The target was a cystatin domain-containing protein from Nicotiana.

Target sequence: MEEVQIRISQGPLIRKVTVKTNTTILMMILLCMRAVRRMSRELQDEYNRQVDESEGFDITLDLTLGAGIGAPILPQRGNEGDPIFVDLSRRAIENFNSQNATTYRYVKNVTVNTSYAAGMWCYITFEARDADANATTDDDSSALKTFQALAWWGIDGERDVRYCRFKKPSTH

Starting minibinder sequence: DEELEEILKEMKETRKKAKKIEEELKEEAEKTGSEILEMIAEELKEPISVLEKLIMKLMMYIEKN

Predicted starting complex, target first:
Amino acid sequence: MEEVQIRISQGPLIRKVTVKTNTTILMMILLCMRAVRRMSRELQDEYNRQVDESEGFDITLDLTLGAGIGAPILPQRGNEGDPIFVDLSRRAIENFNSQNATTYRYVKNVTVNTSYAAGMWCYITFEARDADANATTDDDSSALKTFQALAWWGIDGERDVRYCRFKKPSTH
Amino acid sequence: DEELEEILKEMKETRKKAKKIEEELKEEAEKTGSEILEMIAEELKEPISVLEKLIMKLMMYIEKN
Repeated sequence: MEEVQIRISQGPLIRKVTVKTNTTILMMILLCMRAVRRMSRELQDEYNRQVDESEGFDITLDLTLGAGIGAPILPQRGNEGDPIFVDLSRRAIENFNSQNATTYRYVKNVTVNTSYAAGMWCYITFEARDADANATTDDDSSALKTFQALAWWGIDGERDVRYCRFKKPSTH
Repeated sequence: DEELEEILKEMKETRKKAKKIEEELKEEAEKTGSEILEMIAEELKEPISVLEKLIMKLMMYIEKN
């Protein structure tokens, strides 16, 4: 068993931080955490392929057992309509409209994948409807378009859209 | 809820303190050449990441409710 005592200063206040480490137990905990983060090679290859092919927007792997703590991109199944994701999608389509001189209006989220860091990266696939196209056609479905947005929700409350685009065609 | 916002504030403050400890350990490790202090600083990254994830989950809960 190893014990490390660390003195930490916070201005005029000095704190003692005692770290008591049993090397075997710490190694077991670290190996468990690494095993949770360290996917098998086969899963890593498939995960990397899904990320590379879809840019993070299409993740079908079930990483719940192997994706506890860390930064993998994980599906938010059942939470696509949560207010934060809706707000980020609305911001994304507003940015797209401004950059492209379009009038798309948010309809709904289709998929949301997230990656945690000091904040949350959000890979959102959502639908929006072209208000101008509706004025010229009877076919409501022709005005409905699918978009992909990458957005950031920071730990200090920031909400930033990195990009928003028409969904890329499936390679399938 | 004011109680959840206070808890969130405390979690964010704890995260800041933990990151400061990590930085100070890393600086001391560089100054002294201590492999043990470098190891401890490196190992703090995981608990800090967990805390950051929990902060974001609580922020999401507050936003939803």

Every structure and every verdict on binding here came from computer prediction, not measurement.

The first variant changed binder Ile21 to Thr in helix 1 and Ile40 to Leu in helix 2, and came out far behind the starting design in the prediction. Neither isoleucine had held a steady contact, and the variant could not be placed reliably on the target, so the contacts left the loss unexplained.

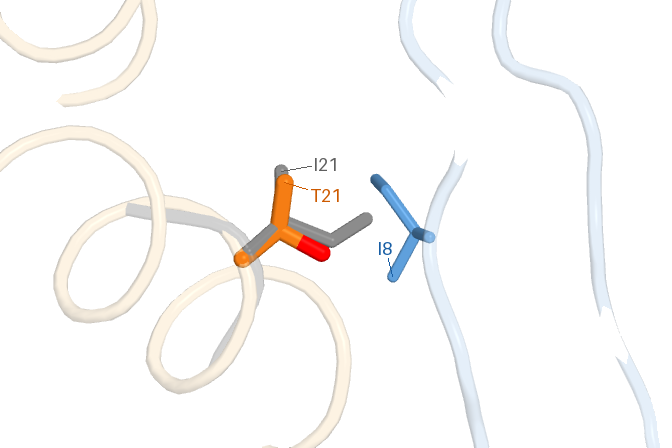
Ile21 to Thr on the earlier pose near target Ile8, with the old side chain gray, the new one orange and target residues blue. Throughout, dashed lines are the polar contacts of just the one model drawn; the description keeps to bonds found in a majority of the models.

Next came Lys17 to Thr in helix 1, with Ser49 to Tyr, Lys57 to Val and Met59 to Leu in helix 2. The prediction was about level, so the starting design remained the parent sequence. Tyr49 gained target Ala71 and Tyr116, and Val57 settled against that same tyrosine. Leu59 kept target Trp153 but gave up Ile155, so gains and losses may have cancelled.

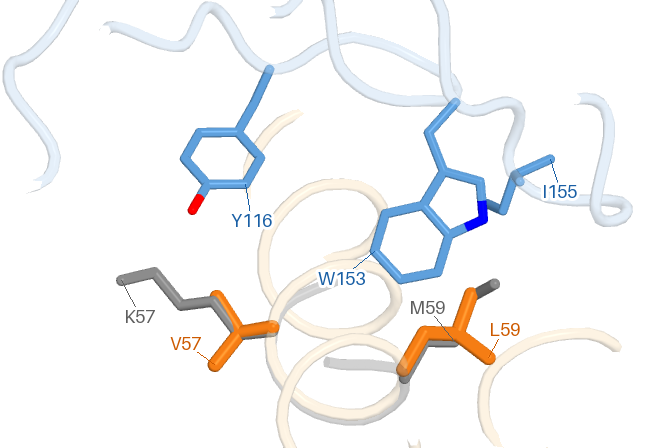
Met59 to Leu and Lys57 to Val, with target Tyr116, Trp153 and Ile155.

Swapping Val50 to Asp and Met56 to Leu, both in helix 2, underperformed in silico. Position 50 had no lasting contact either way. Met56 had lain against target Tyr116, Gly119, Trp153, Gly154 and Ile155, and leucine lost Trp153 and Gly154, perhaps because a branched side chain lacked methionine's reach.

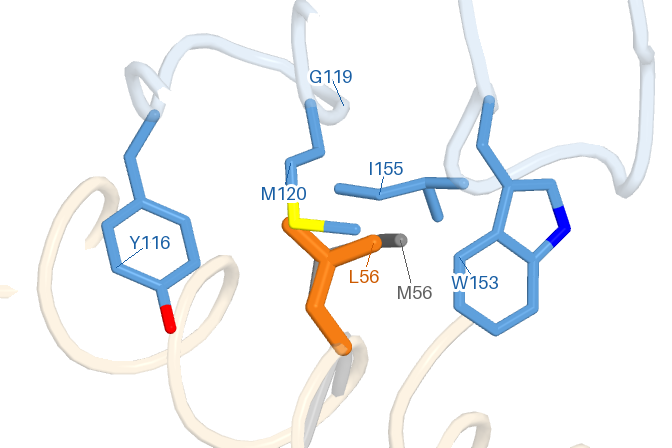
Met56 to Leu among target Tyr116, Gly119, Trp153 and Ile155.

A variant with Lys17 to Glu, Ile21 to Pro, Ile40 to Lys and Lys64 to Val fell far behind in the prediction, with no dependable binding arrangement. Valine could not keep Lys64's salt bridge to target Asp82, and proline may have disrupted helix 1.

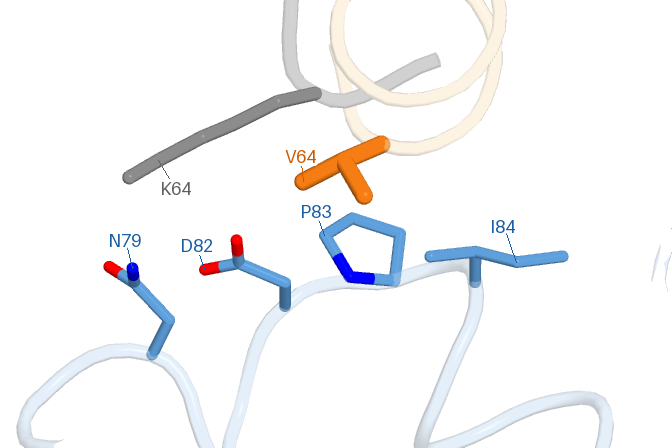
Lys64 to Val on the earlier pose, near target Asp82 and Pro83.

Leu37 to Phe, Glu43 to Lys, Met56 to Glu and Lys57 to Gln, all in helix 2, underperformed badly in silico. No convincing complex emerged. Only Met56 had been well engaged, and putting a charge among target Tyr116, Trp153 and Ile155 was a plausible cause.

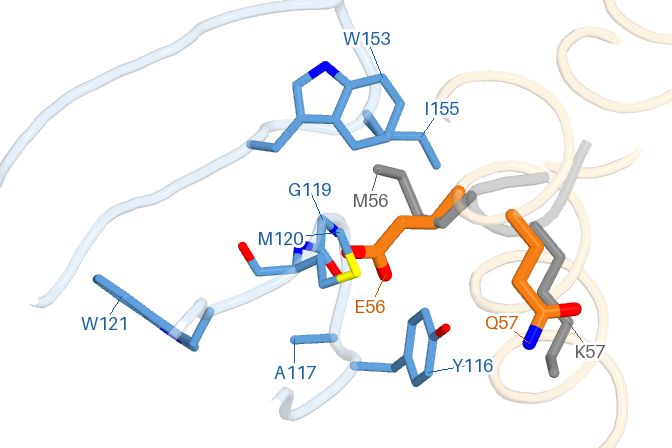
Met56 to Glu and Lys57 to Gln on the earlier pose, with target Tyr116, Trp153 and Ile155.

With Met56 to Tyr and Met60 to His, the design came out far behind in the prediction, its placement uncertain. Met60, a turn along from Met56, had rested on target Phe85, Met120 and Trp153. Rigid rings bearing polar groups probably suited this greasy surface less well than flexible methionines.

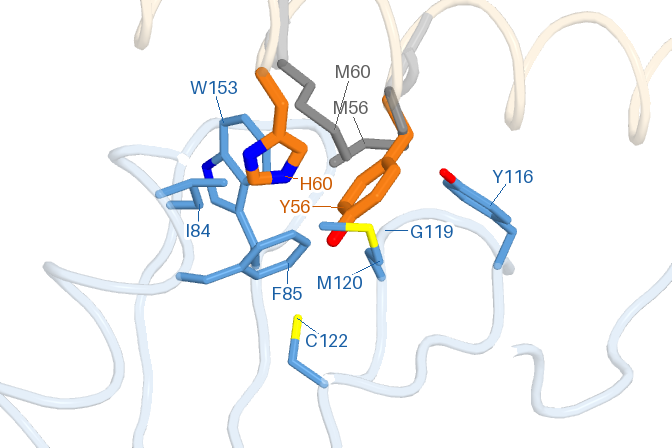
Met56 to Tyr and Met60 to His on the earlier pose, with target Phe85, Tyr116, Met120 and Trp153.

The pairing of Ile21 to Arg and Glu52 to His underperformed in silico. Glu52, in helix 2, had touched target Ala118 and Ile155, while Ile21 had no regular partner. Without a trustworthy model of the new complex, neither swap could be singled out.

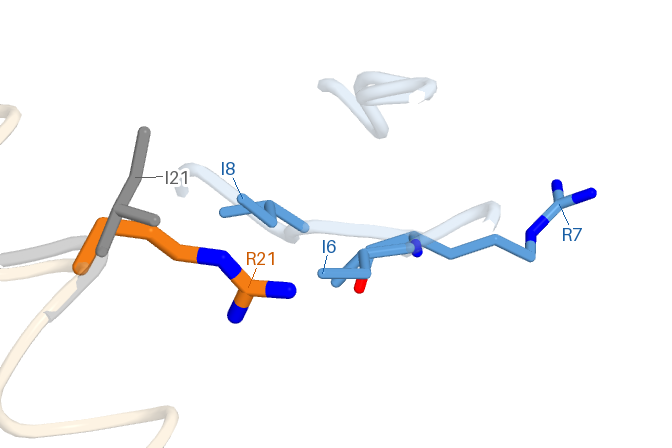
Ile21 to Arg on the earlier pose, near target Ile6, Arg7 and Ile8.

Arg15 to Trp in helix 1, together with Glu52 to Val, came out ahead in the prediction and became the parent sequence. Trp15 kept arginine's contact with target Ile155 and added Ala118. Val52 also kept target Ile155, trading Ala118 for Tyr116, Ala117 and Gly119. Replacing charges with hydrophobic groups likely suited this largely nonpolar patch, though the swaps were not tested apart. The binder shifted too, bringing its Met56 onto target Met120 and its Glu46 into a hydrogen bond with the backbone of target Ile69.

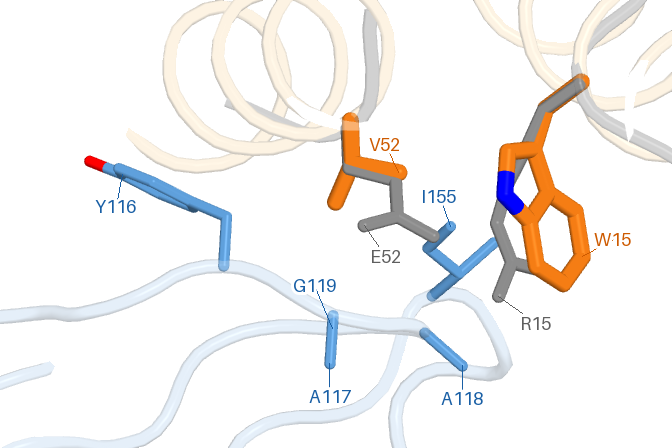
Arg15 to Trp and Glu52 to Val, with target Tyr116, Ala117, Ala118, Gly119 and Ile155.

On that background, Ala18 to Val, Val52 to Lys, Met59 to Lys and Glu63 to Gln underperformed heavily in silico and gave no reliable pose. The lysines put charge where Val52 and Met59 had covered target Ile155, which was probably costly. Glutamine also removed the charge that had paired with target Arg159.

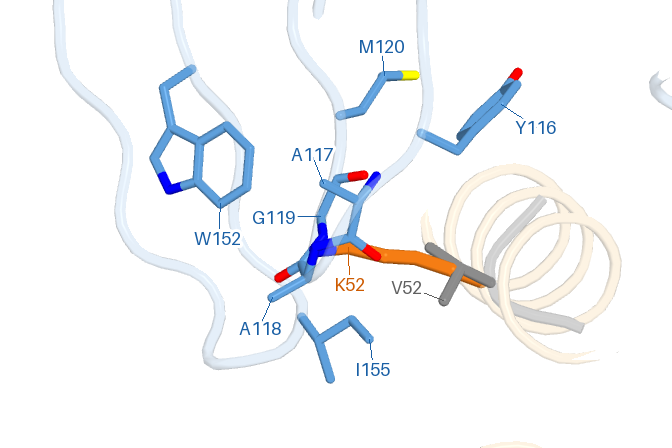
Val52 to Lys on the earlier pose, near target Tyr116, Ala117 and Ile155.

Thr14 to Ile, Glu46 to Leu, Glu63 to Tyr and Lys64 to Met finished far behind in the prediction, with the docking unresolved. Thr14 had leaned on target Ile25. The other swaps removed groups that had hydrogen-bonded to the target backbone at Gly68 and Ile69 or formed salt bridges with Arg159 and Asp82, losses that may have added up.

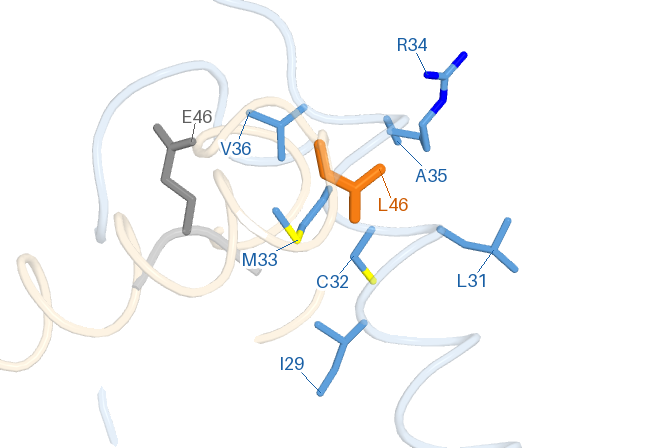
Glu46 to Leu on the earlier pose, near target Cys32, Met33 and Val36.

The variant carrying Lys12 to His and Val50 to Asn came out behind in the prediction. In helix 1, His12 preserved lysine's packing and hydrogen bond to the backbone of target Ile155. Asn50 exchanged packing on target Leu65 for a hydrogen bond to the Cys32 backbone, possibly a poor trade, and binder Val52 lost target Ala117.

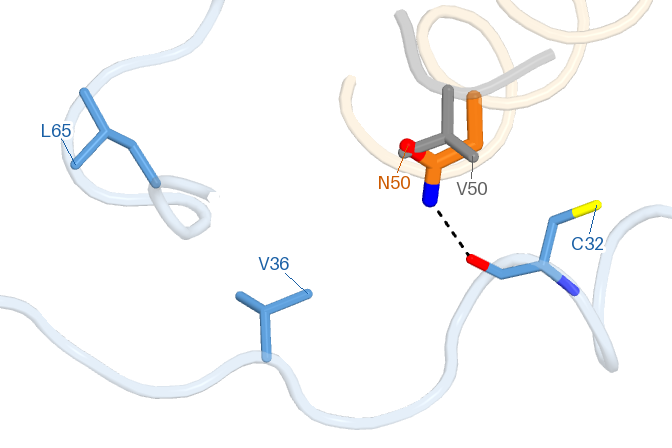
Val50 to Asn, with target Cys32, Val36 and Leu65.

Helix 2 then took Glu46 to Arg, Val50 to Phe, Leu54 to Tyr and Ile55 to Met, and the result underperformed in silico. Arg46 found the target backbone at Leu63 and Thr64, but Phe50 lost target Leu65 and only grazed Thr64. Tyr54 stayed unengaged, and Met55 kept target Ile155. Binder Val52 and Met60 slipped off target Ile155 and Phe85 respectively, suggesting that the new bonds came at the expense of hydrophobic packing.

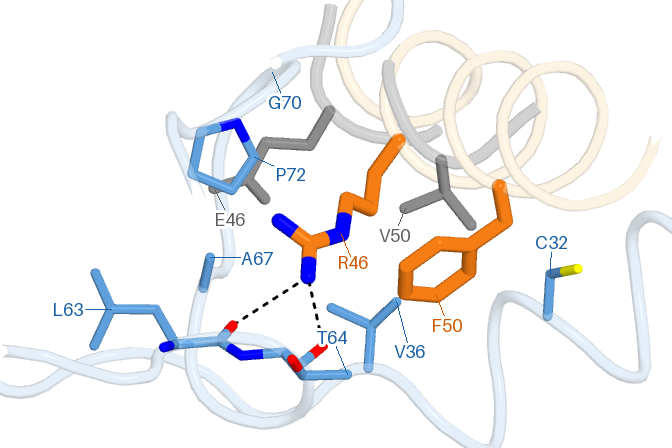
Glu46 to Arg and Val50 to Phe, with target Leu63, Thr64 and Pro72.

Lys17 to Gln, Ile21 to Thr, Ser49 to Arg and Lys53 to Met outperformed the parent sequence by a wide margin in silico, and all were carried forward. In helix 1, where these positions had made little or no contact, Gln17 now met target Ile25 and Thr21 met target Val19. In helix 2, Arg49 lay along target Gly70 and Ala71, a loop serine had only brushed, while Met53 kept target Tyr116 and added Leu65. Binder Leu37, Pro47 and Leu51 also picked up target Ile8, Cys32 and Met28, respectively. The broader footprint probably explained the gain, but no single swap could claim it. Thr21, also present in the first variant, was evidently acceptable here.

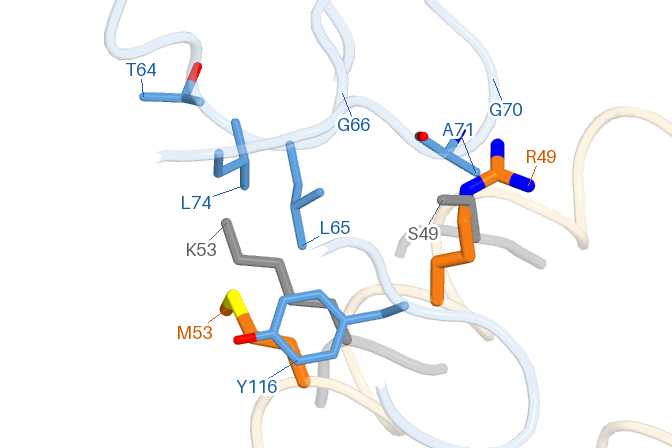
Ser49 to Arg and Lys53 to Met, with target Leu65, Gly70, Ala71 and Tyr116.

The next set, Thr14 to Val, Glu43 to Asn, Leu44 to Pro and Glu63 to Asp, landed far behind in the prediction and lacked a credible pose. The old residues had touched target Ile25, Met33, Ile29 and Trp153, in that order, with Glu63 also pairing with target Arg159. Proline within helix 2 was a natural suspect, since it cannot donate a backbone hydrogen bond.

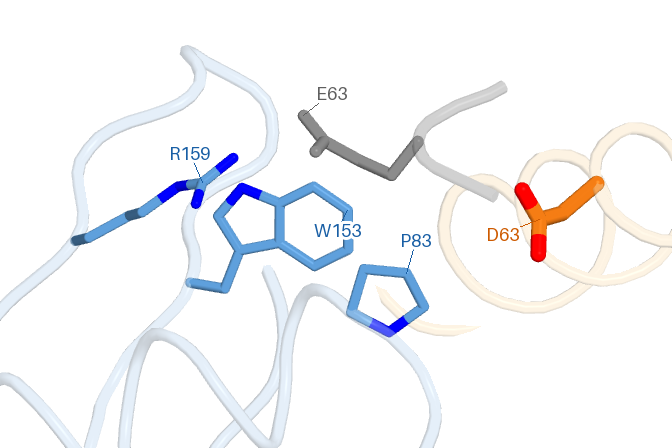
Glu63 to Asp on the earlier pose, with target Pro83, Trp153 and Arg159.

Changing Leu44 to Asn and Leu51 to Pro underperformed severely in silico, leaving the binder's position undetermined. These leucines had rested on Ile29 and Met28 of a target helix. The swaps likely sacrificed that hydrophobic packing and distorted helix 2.

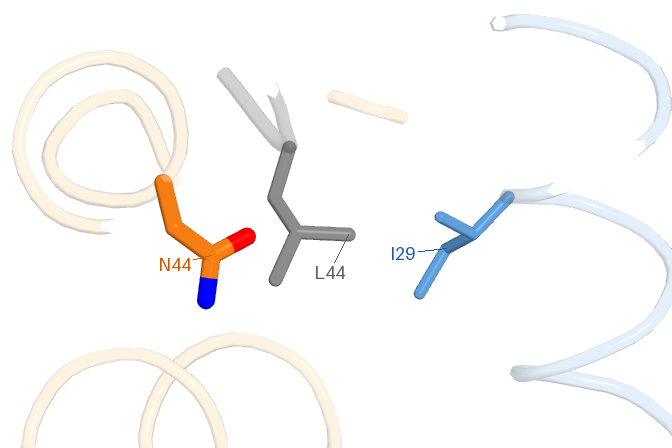
Leu44 to Asn on the earlier pose, beside target Ile29.

Gly33 to Pro, in the binder's connecting loop, and Glu46 to Arg put the design far behind in the prediction. No well-defined complex was found. Gly33 had only skimmed target Gln10, but its flexibility may have served the turn. Glu46 had hydrogen-bonded to the backbone of target Gly66, and arginine offered quite different bonding groups.

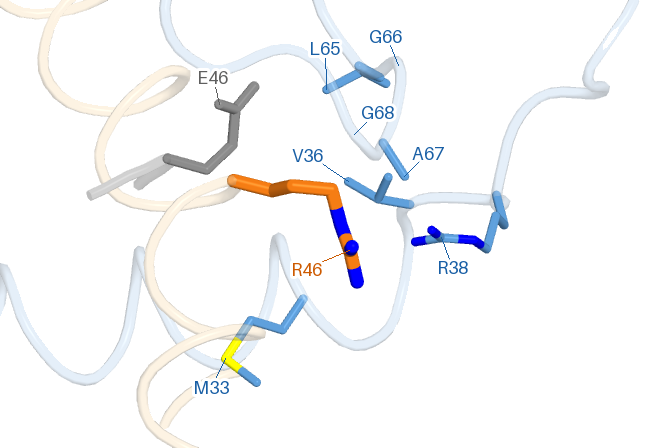
Glu46 to Arg, with target Leu65, Gly66, Ala67 and Gly68.

A variant combining Leu37 to Met, Arg49 to Phe, Met59 to Tyr and Lys64 to Glu greatly underperformed in silico. Phe49 spread onto target Leu65, Pro72, Leu74, Ser115 and Tyr116, and Tyr59 added a hydrogen bond to the backbone of target Ile155. However, Met37 lost target Ile8, binder Val52 lost target Ile155, and Glu64 faced target Asp82 with a like charge. Repulsion and lost packing may have outweighed the additions.

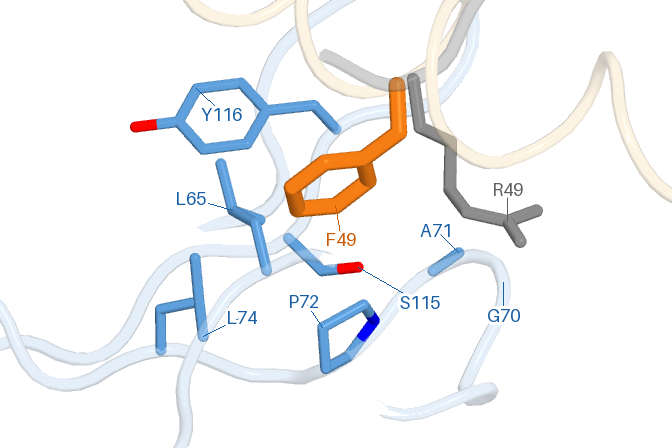
Arg49 to Phe among target Leu65, Ala71, Pro72, Leu74 and Tyr116.

Arg49 to Ile with Val52 to Ala made little difference in silico, and the parent sequence stood. Ile49 kept target Ala71 and exchanged Gly70 for Leu65. Ala52 scarcely reached target Tyr116, Ala117 and Ile155, so either valine's bulk was dispensable or the isoleucine compensated.

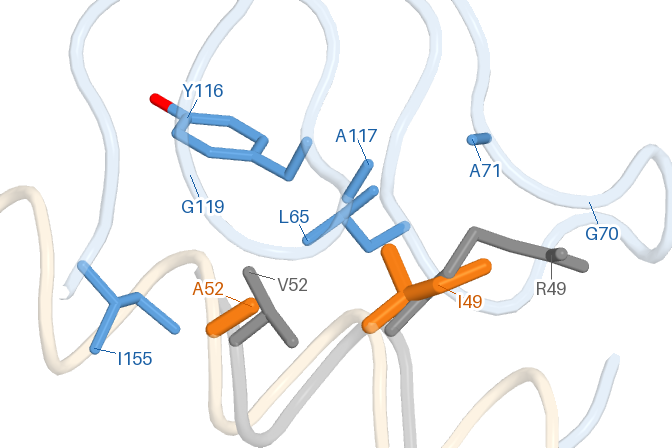
Arg49 to Ile and Val52 to Ala, with target Leu65, Ala71, Tyr116 and Ile155.

Leu25 to Val in helix 1 and Glu63 to Gly came out roughly even in the prediction and were not kept. Val25 still touched target Val19. Gly63 gave up both target Trp153 and the salt bridge to Arg159, suggesting that neither contact was essential.

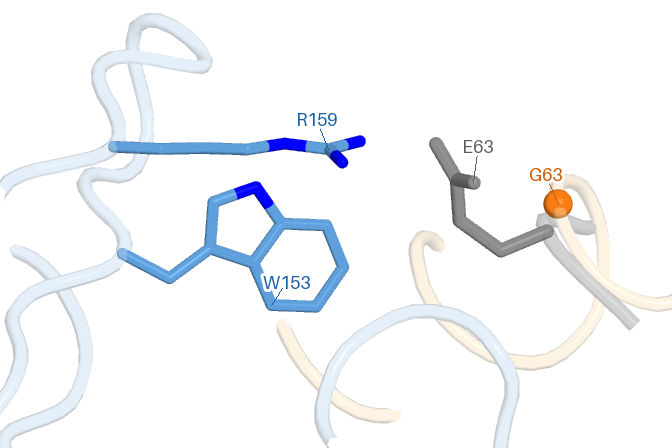
Glu63 to Gly, with target Trp153 and Arg159.

The best design overall therefore carried Arg15 to Trp, Lys17 to Gln, Ile21 to Thr, Ser49 to Arg, Glu52 to Val and Lys53 to Met. It came out far ahead of the start in the prediction, with a confidently modelled interface.

Final sequence: DEELEEILKEMKETWKQAKKTEEELKEEAEKTGSEILEMIAEELKEPIRVLVMLIMKLMMYIEKN

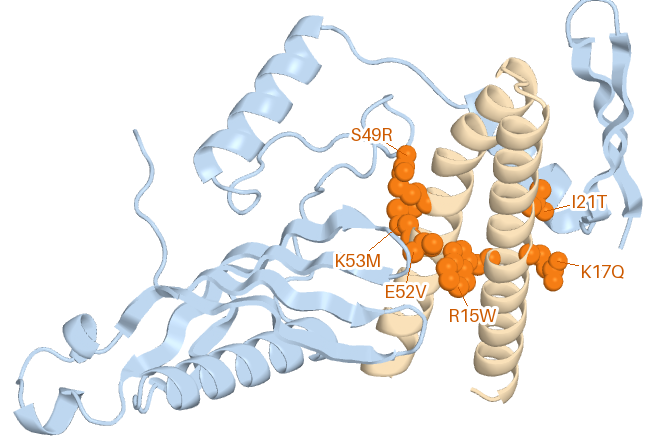
The whole final complex, with the target pale blue, the binder pale orange and side chains that differ from the start as orange spheres.

What the predictions favored was a hydrophobic face on helix 2 covering target Tyr116, Trp153 and Ile155. Flexible methionines at binder positions 56 and 60 sat in that face, and every variant replacing either fell behind, though never with that swap alone. Around them, the models preferred a small nonpolar residue at 52, accepted methionine or leucine at 59, and did well with Met53, Ile55 and, from helix 1, Trp15.

They also favored a wide footprint. Binder Gln17, Thr21 and an aliphatic residue at 25 covered target Ile25 and Val19, while binder Leu37, Leu44, Val50 and Leu51 supplied nonpolar partners for target Ile8, Ile29, Leu65 and Met28. Binder position 49 accepted arginine or isoleucine. Among polar contacts, Glu46 against the target's loop backbone and Lys64 opposite target Asp82 looked worth keeping, whereas Glu63 appeared expendable.

The features to avoid, judging from combined swaps, were new prolines in the helices or turn, charge at 52, 56 or 59, polar or bulky residues at 50, and an acid facing target Asp82. Extra contacts did not improve predicted binding when the packing around target Ile155 was disturbed along with them.